Student: An aspartate stands out among the leucines and valine of one helix in our target, the tRNA threonylcarbamoyladenosine biosynthesis protein TsaE from Campylobacterota. What suits such a surface?

The target is: MEVVAPLVDVESVAKSVIASVRKSAGESAVILLYGELAAGKTTLVSKIVELLGGGVATSPTFSLQQCYGAKLFHYDFYRVDFEEILSLGLIDEFEKSGWHFVEWADKELKVLLLDAGFTLFELNIEASGTKERKYRLKAIDA

The starting 63-residue minibinder is: GLERILRRMLARYRREGDEETARLLEEKIAELERGEEVVMNHYSVRPDREVFLNFRYIPPSLQ

Predicted structure:
């Protein structure tokens, strides 16, 4: 899936992401989000959570993880590196059934989850001119 | 922790018939069970891609 949309149209993008993940995934998926600061990663995940019935989302930047019901998980690893993620035991959370949205995943985390057989998607958010973002979602073969 | 993920990987590589990788993972799991430092430098070539897994884990008992 690839979409260019204004920043204000985040809901339409969120609906497209949900549809694309549902086509390719069963009950569990890990969605890695890429983009610079202020690219709109947290805003997009918050809208997805809202549309899936998770209520009002709050940022996981300081808590590292937020859970919405039993099946929606949002992570922000900006403040921690891969070795800290292992030491904190956060890797076990990905085994929970549901959708896992990960901001600021490093390369080691991606490779570990892929090699362990998790269903992974990458969602890239890039500037497109001054007022739009390019969103690209792709499944990663295990 | 890390042990559960490595066991998931081990199960996968056993199903795929990669006995060399399975033995490596068994060794790393045993190191974790003994409370030892684990260094992973795993390279494999699959039909569709290369896999590089490179990390060091120092268990809390050694920190």
């Amino acid at each position: 899936m690839e979409v260019v949309a204004p920043l204000v149209d985040v809901e339409s993008v969120a609906k497209s992401v949900i549809a694309s993940v549902r086509k390719s995934a069963g009950e569990s998926a890990v969605i890695l989000l890429y983009g610079e600061l202020a690219a709109g990663k947290t805003t997009l995940v918050s809208k997805i959570v809202e549309l899936l019935g998770g209520g009002v989302a709050t940022s996981p930047t300081f808590s590292l993880q937020q859970c919405y019901g039993a099946k929606l998980f949002h992570y922000d690893f900006y403040r921690v590196d891969f070795e800290e993620i292992l030491s904190l035991g956060l890797i076990d959370e990905f085994e929970k059934s549901g959708w896992h949205f990960v901001e600021w995943a490093d390369k080691e985390l991606k490779v570990l989850l892929l090699d362990a057989g998790f269903t992974l998607f990458e969602l890239n958010i890039e500037a497109s001119g001054t007022k739009e973002r390019k969103y690209r979602l792709k499944a990663i073969d295990a | 922790g890390l042990e559960r993920i490595l066991r998931r990987m081990l199960a996968r590589y056993r199903r795929e018939g990669d006995e060399e990788t399975a033995r490596l993972l068994e060794e790393k799991i045993a190191e974790l069970e003994r409370g030892e430092e684990v260094v992973m430098n795993h390279y494999s070539v699959r039909p569709d891609r290369e896999v590089f897994l490179n990390f060091r884990y120092i268990p809390p008992s050694l920190q």

Tutor: Every structure and binding effect we discuss is computed, not measured. Each design makes swaps in the best binder so far, the parent, and is compared with it.

Student: What does S44→A do?

Tutor: The starting binder has no reliable pose, so this loop serine has no known partner. The modelled interaction is essentially unchanged, and the parent stays. Alanine finds no lasting contact.

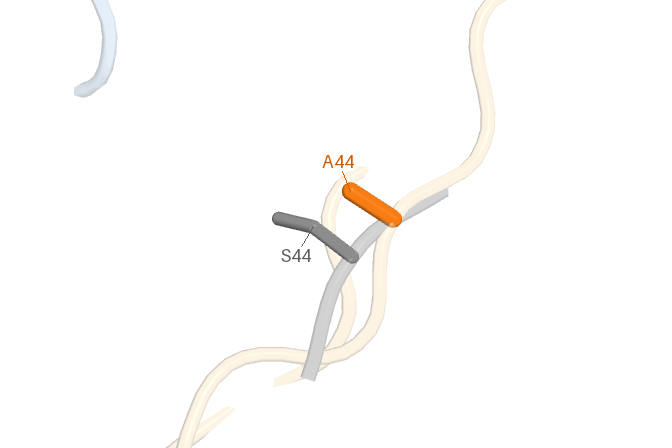
S44→A, with no target residue near enough to draw; close-ups show old side chains gray, new ones orange and target residues blue. Each close-up shows one of several predicted models, with close polar atoms joined by dashes; the text follows the consensus of the predictions, so the two can differ.

Student: And R8→Y/Y13→R, in the first helix?

Tutor: Neither has defined contacts to begin with. The design underperforms in silico. Its placement is still uncertain, so contacts offer no explanation.

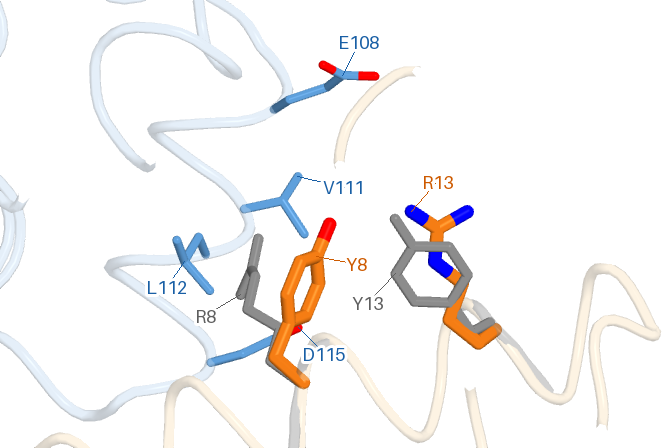
R8→Y/Y13→R, superimposed, near target E108, V111, L112 and D115.

Student: What about G1→P/R12→E?

Tutor: The terminal glycine and first-helix arginine also lack assignable partners. The modelled interaction gets weaker, with no trustworthy pose to show why.

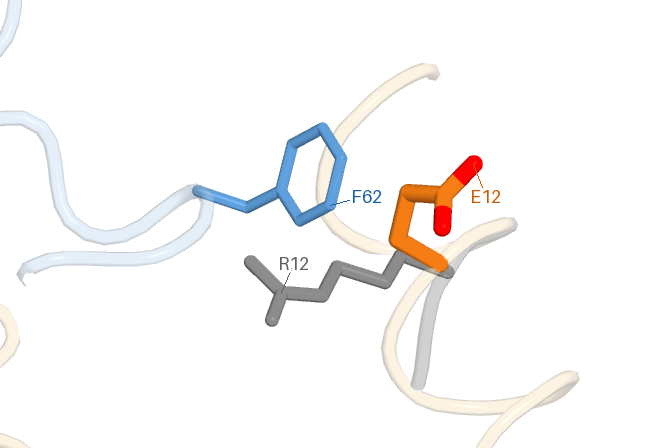
R12→E, superimposed, near target F62.

Student: How does L53→I fare?

Tutor: This loop leucine, its contacts unknown, becomes its isomer. The design roughly ties with the parent in silico and is not kept. Its docking remains unresolved.

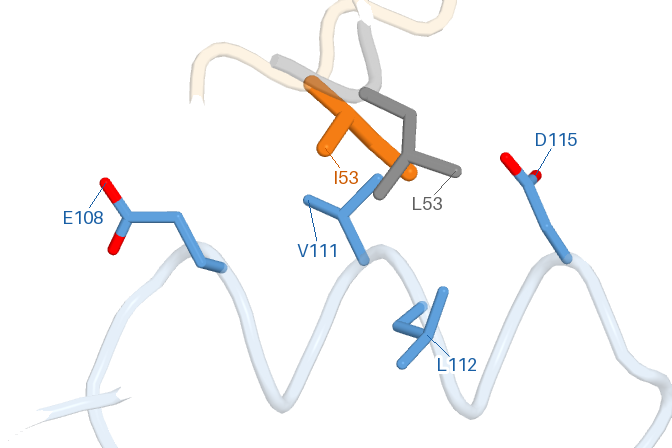
L53→I near target E108, V111, L112 and D115.

Student: And next door, F52→E?

Tutor: F52 has no established partner either. This design outperforms the start in silico and becomes the parent. A credible pose emerges, with E52 forming a salt bridge to target K107. Charge pairing may help settle the loop, though removing the bulky ring could matter too.

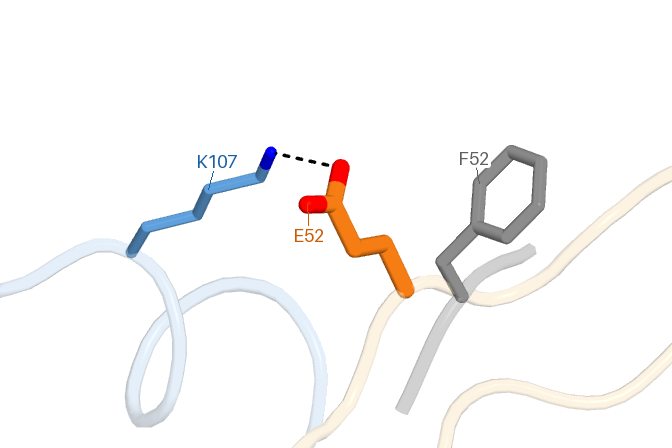
F52→E beside target K107.

Student: What happens with F55→I/R56→E, in the second strand?

Tutor: F55 rests against target F82 and L86, while R56 hydrogen-bonds through its backbone to target E83. The modelled interaction weakens, and the pose becomes uncertain. Isoleucine may cover the hydrophobic patch poorly, or glutamate may repel E83; the two effects cannot be separated.

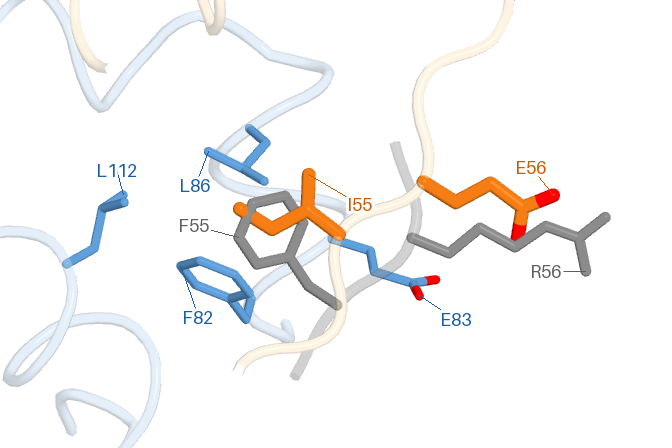
F55→I/R56→E with target F82, E83, L86 and L112.

Student: And M9→R/V51→L?

Tutor: M9, in the first helix, nestles against target L112, D115 and A116; loop residue V51 grazes target V111 and D115. The design underperforms badly in silico and has no dependable pose. A charge probably suits methionine's largely nonpolar niche poorly, although V51→L may contribute.

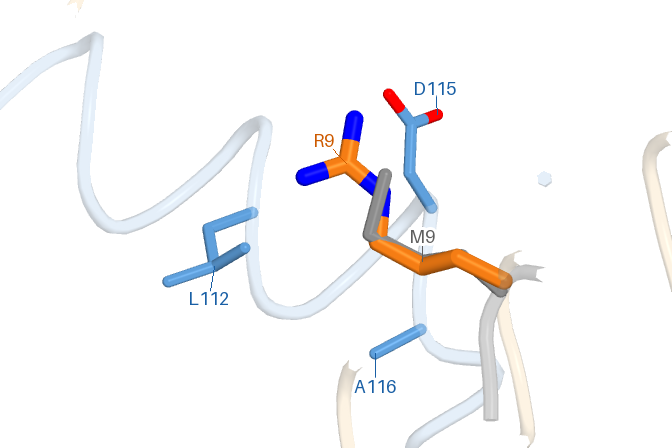
M9→R with target L112, D115 and A116.

Student: What does G1→N do?

Tutor: G1 makes a backbone hydrogen bond to target D92. The modelled interaction gets weaker. That bond survives and binder V51 gains packing against target V111, but binder R4 stops packing against target E95, and E52 loses its bridge to target K107. Perhaps a side chain here shifts how the binder sits.

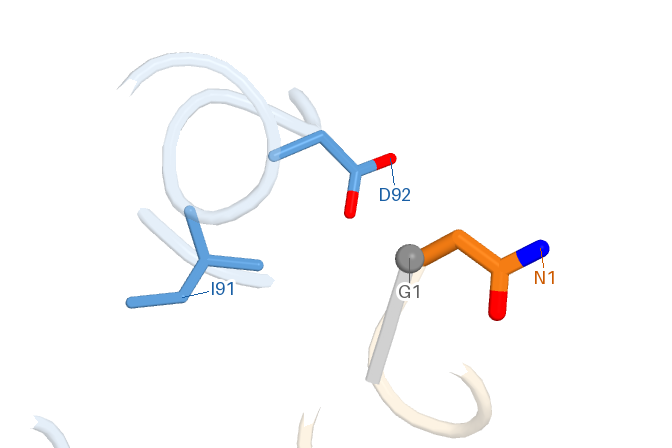
G1→N with target I91 and D92.

Student: How about E33→R/V45→P?

Tutor: Neither E33, in the second helix, nor V45, in a loop, consistently touches the target. The pair outperforms the parent in silico and is carried forward. R33 still has no partner, and P45 just brushes target D115. However, binder Y43 now packs against D115, R46 hydrogen-bonds to the backbone of target A142, and R49 leans on target L114. Proline may shape the loop favorably, though it is not tested alone. The bridge from E52 to target K107 disappears, so it seems dispensable here.

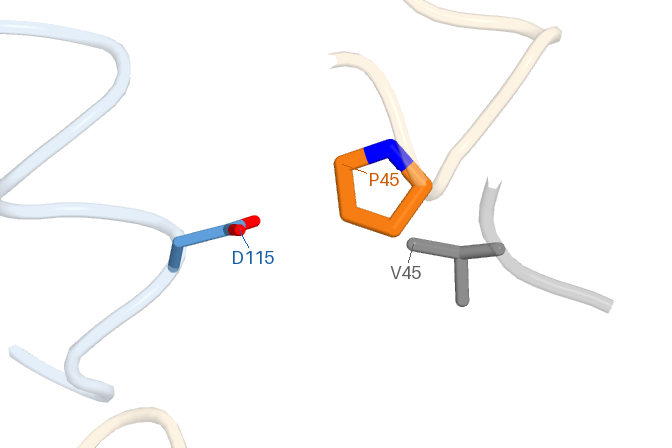
V45→P beside target D115.

Student: What comes of Y43→F?

Tutor: This loop tyrosine both lies against target D115 and hydrogen-bonds to it. The design underperforms in silico. Phenylalanine only skims D115, and binder R12 loses its salt bridge to that aspartate. The hydroxyl probably helps organize this parent's polar contacts.

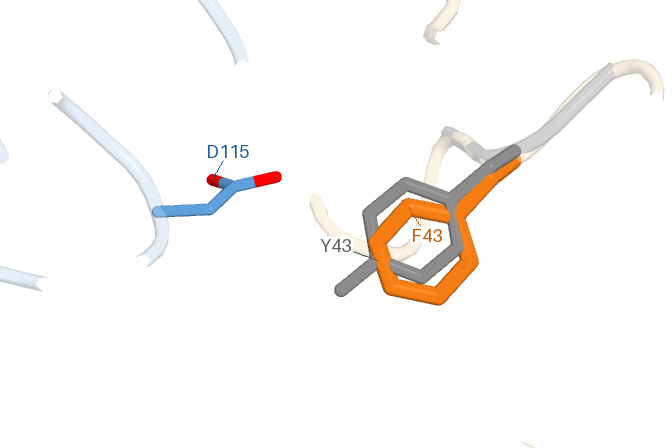
Y43→F beside target D115.

Student: And R4→G/Y13→F, both in the first helix?

Tutor: R4 packs against target E95 and pairs with its charge; Y13 packs against target D115 and hydrogen-bonds to it. The modelled interaction gets much stronger, making this the new parent. G4 hardly reaches E95, while F13 keeps the packing. Binder R12 now rests on D115 but gives up its polar bonds to it, R49 replaces V51 against target V111, and binder E50 bridges to target K110. The interface apparently settles into a better arrangement, but neither swap can take sole credit.

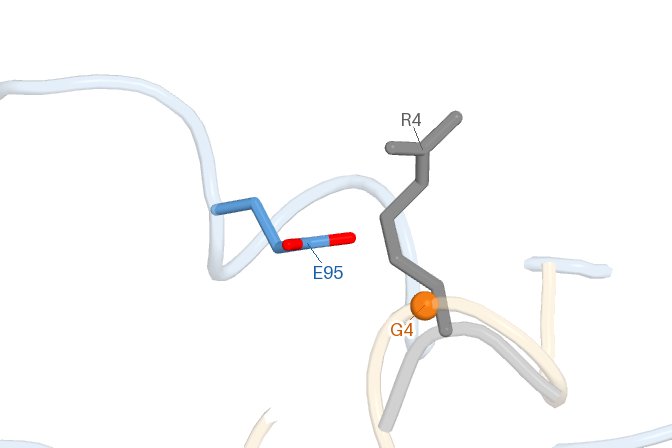
R4→G beside target E95.

Student: What about R12→V/R56→K?

Tutor: R12 hydrogen-bonds to the backbones of target L114 and A142 and lies against D115 and A142. R56 has its backbone bond to target E83. In silico, the design underperforms. K56 keeps that bond, whereas V12 only grazes target D115, A116 and G117. Binder R46 gains a bridge to D115, but R8 loses one to target E95. Valine's short reach and lack of side-chain hydrogen-bond donors are plausible causes.

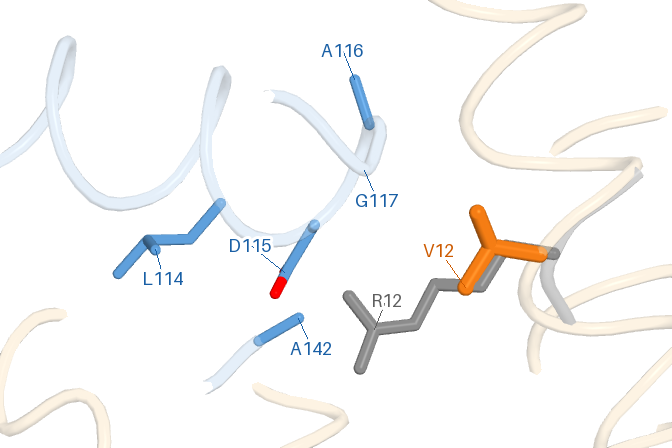
R12→V with target L114, D115, A116, G117 and A142.

Student: How does R49→F fare?

Tutor: This loop arginine lies across target V111 and L114 and forms a salt bridge with D115. The modelled interaction becomes far weaker. Phenylalanine retains only L114, and binder E50 loses its bridge to target K110. New contacts, including a bridge from binder R46 to D115, do not compensate. Arginine likely fits because its stem covers hydrophobic residues while its tip meets the acid.

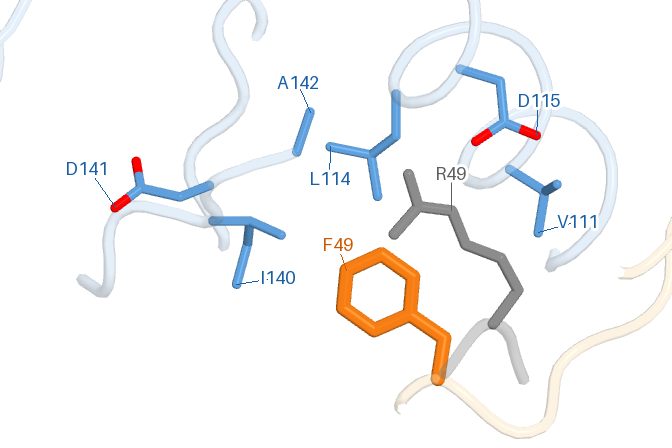
R49→F with target V111, L114, D115 and A142.

Student: And R12→Y/L53→R?

Tutor: R12 holds the target backbone at L114 and A142, and L53 sits against target E108, V111 and L112. The design underperforms severely in silico, with no convincing placement. Tyrosine may fail to replace arginine's hydrogen bonds, while R53 would bring charge onto a mostly greasy patch.

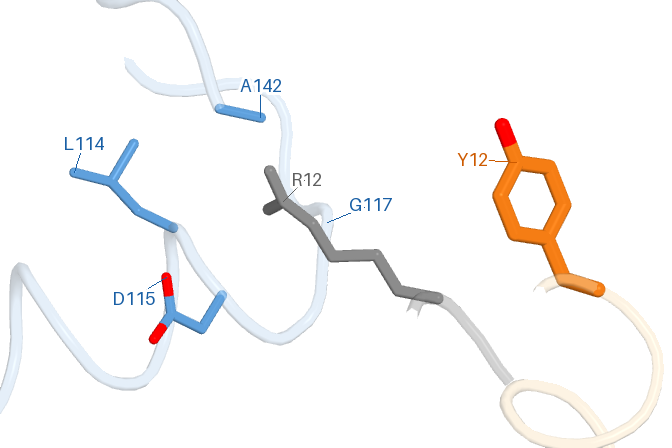
R12→Y, superimposed, with target L114, D115, G117 and A142.

Student: What if the pair is Y43→H/L53→R?

Tutor: Y43 bonds to target D115, and L53 covers that same patch. Here too the modelled interaction gets much weaker and the pose is unresolved. Both designs with L53→R suffer, suggesting this position needs a hydrophobic residue, though neither isolates the swap.

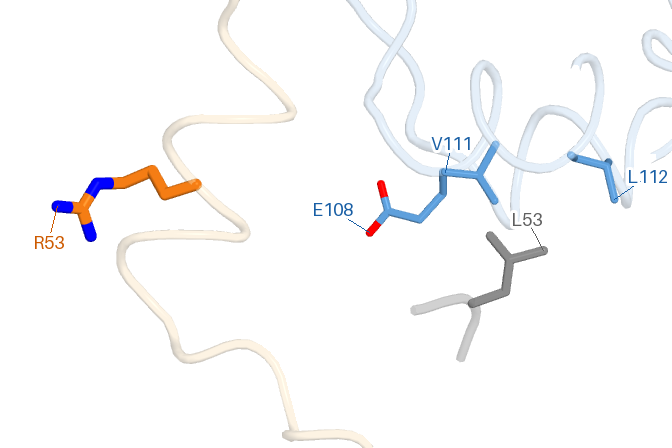
L53→R, superimposed, with target E108, V111 and L112.

Student: What does R8→F/M9→H do?

Tutor: R8 bridges to target E95, hydrogen-bonds to the backbone of A116, and packs against A116 and F118. M9 contacts target L112, D115 and A116. The design underperforms by a wide margin in silico and cannot be placed reliably. Phenylalanine cannot supply arginine's polar bonds, and histidine is more polar and less flexible than methionine; either could be responsible.

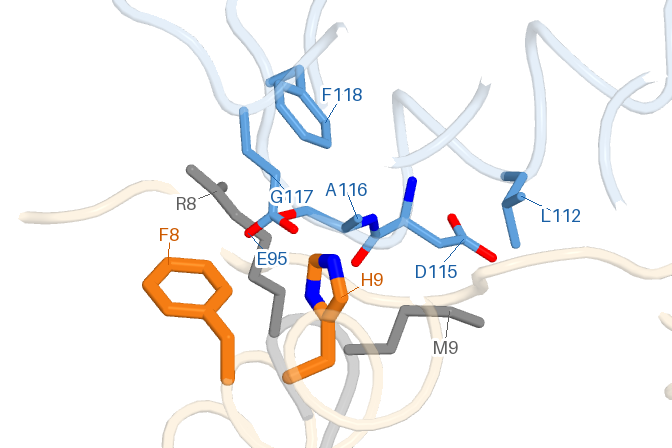
R8→F/M9→H, superimposed, with target E95, L112, D115, A116 and F118.

Student: And F13→E/E52→T?

Tutor: F13 rests on target D115, and E52 now only brushes target E108. The modelled interaction holds about level, so the parent stays. Neither new residue keeps a steady contact. Binder Y43 loses its hold on D115 and R12 its packing there, while V51 regains target V111. Positions 13 and 52 seem tolerant in this parent; the contacts do not explain why losing Y43's bond costs so little.

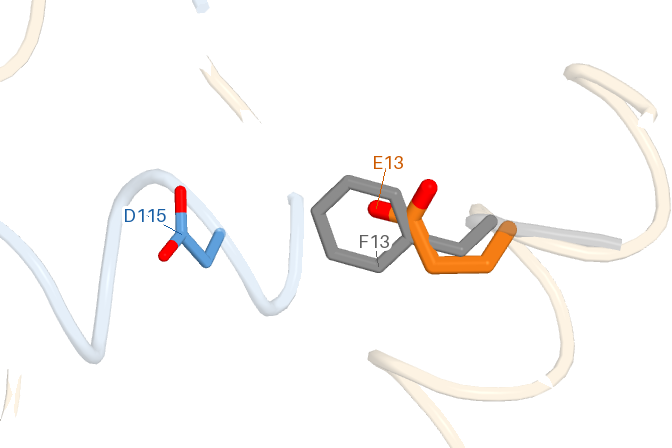
F13→E beside target D115.

Student: What about F55→E?

Tutor: The ring lies against target F82, E83 and L86. The modelled interaction weakens sharply, and no reliable pose remains. Glutamate presumably gives up hydrophobic packing while putting a negative charge beside E83.

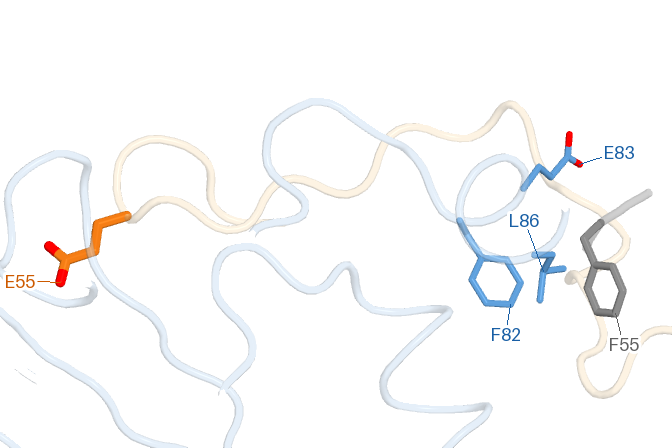
F55→E, superimposed, with target F82, E83 and L86.

Student: And R12→D/R49→I?

Tutor: Both arginines contact target L114 and D115, with R12 also reaching target A142 and R49 target V111. This design heavily underperforms in silico, and its docking is uncertain. Removing two positive charges and adding a negative one near D115 likely turns attraction into repulsion.

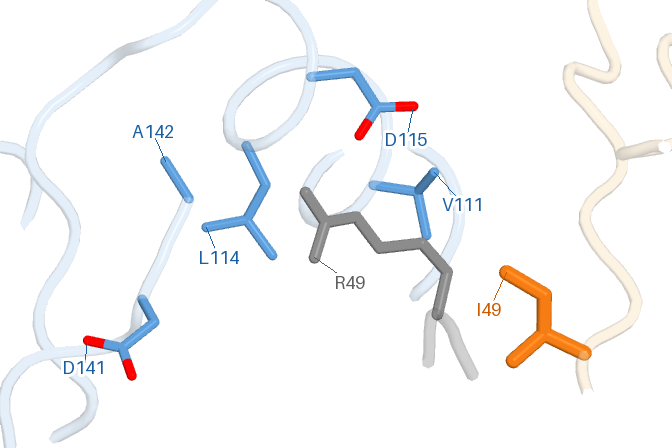
R49→I, superimposed, with target V111, L114, D115, D141 and A142.

Student: Which design is best overall?

Tutor: The one carrying R4→G/Y13→F/E33→R/V45→P/F52→E. It far outperforms the start in silico, and its interface is predicted with confidence.

Its sequence is: GLEGILRRMLARFRREGDEETARLLEEKIAELRRGEEVVMNHYSPRPDREVELNFRYIPPSLQ

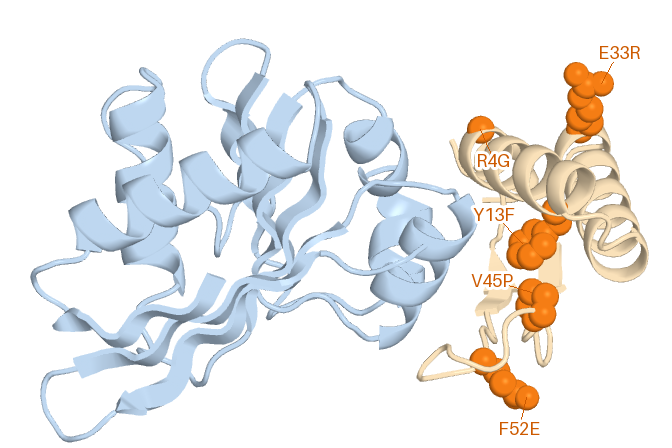
The final complex, with the target pale blue, the binder pale orange and side chains that differ from the start as orange spheres.

Student: So what does this target want from a binder?

Tutor: The predictions favor hydrophobic packing bordered by arginines. Binder F55 covers target F82 and L86, while M9 and L53 supply nonpolar side chains around target L112. Binder I5 and Y57 extend that packing, though no swap tests them.

Around target D115, they favor long, positive side chains: R49 for a salt bridge, and R12 for hydrogen bonds to the nearby backbone. Binder R8 plays a similar part at target E95 and A116. Tyrosine is preferred to phenylalanine at binder position 43, at least in the parent where they are compared, and glycine to asparagine at position 1. G4 with F13, and P45 with R33, are supported only as pairs.

The predictions argue against charge at binder positions 9, 53 and 55, and against replacing the arginines at 8, 12 and 49. That evidence is clearest for 49 and 55, where single swaps isolate the effect.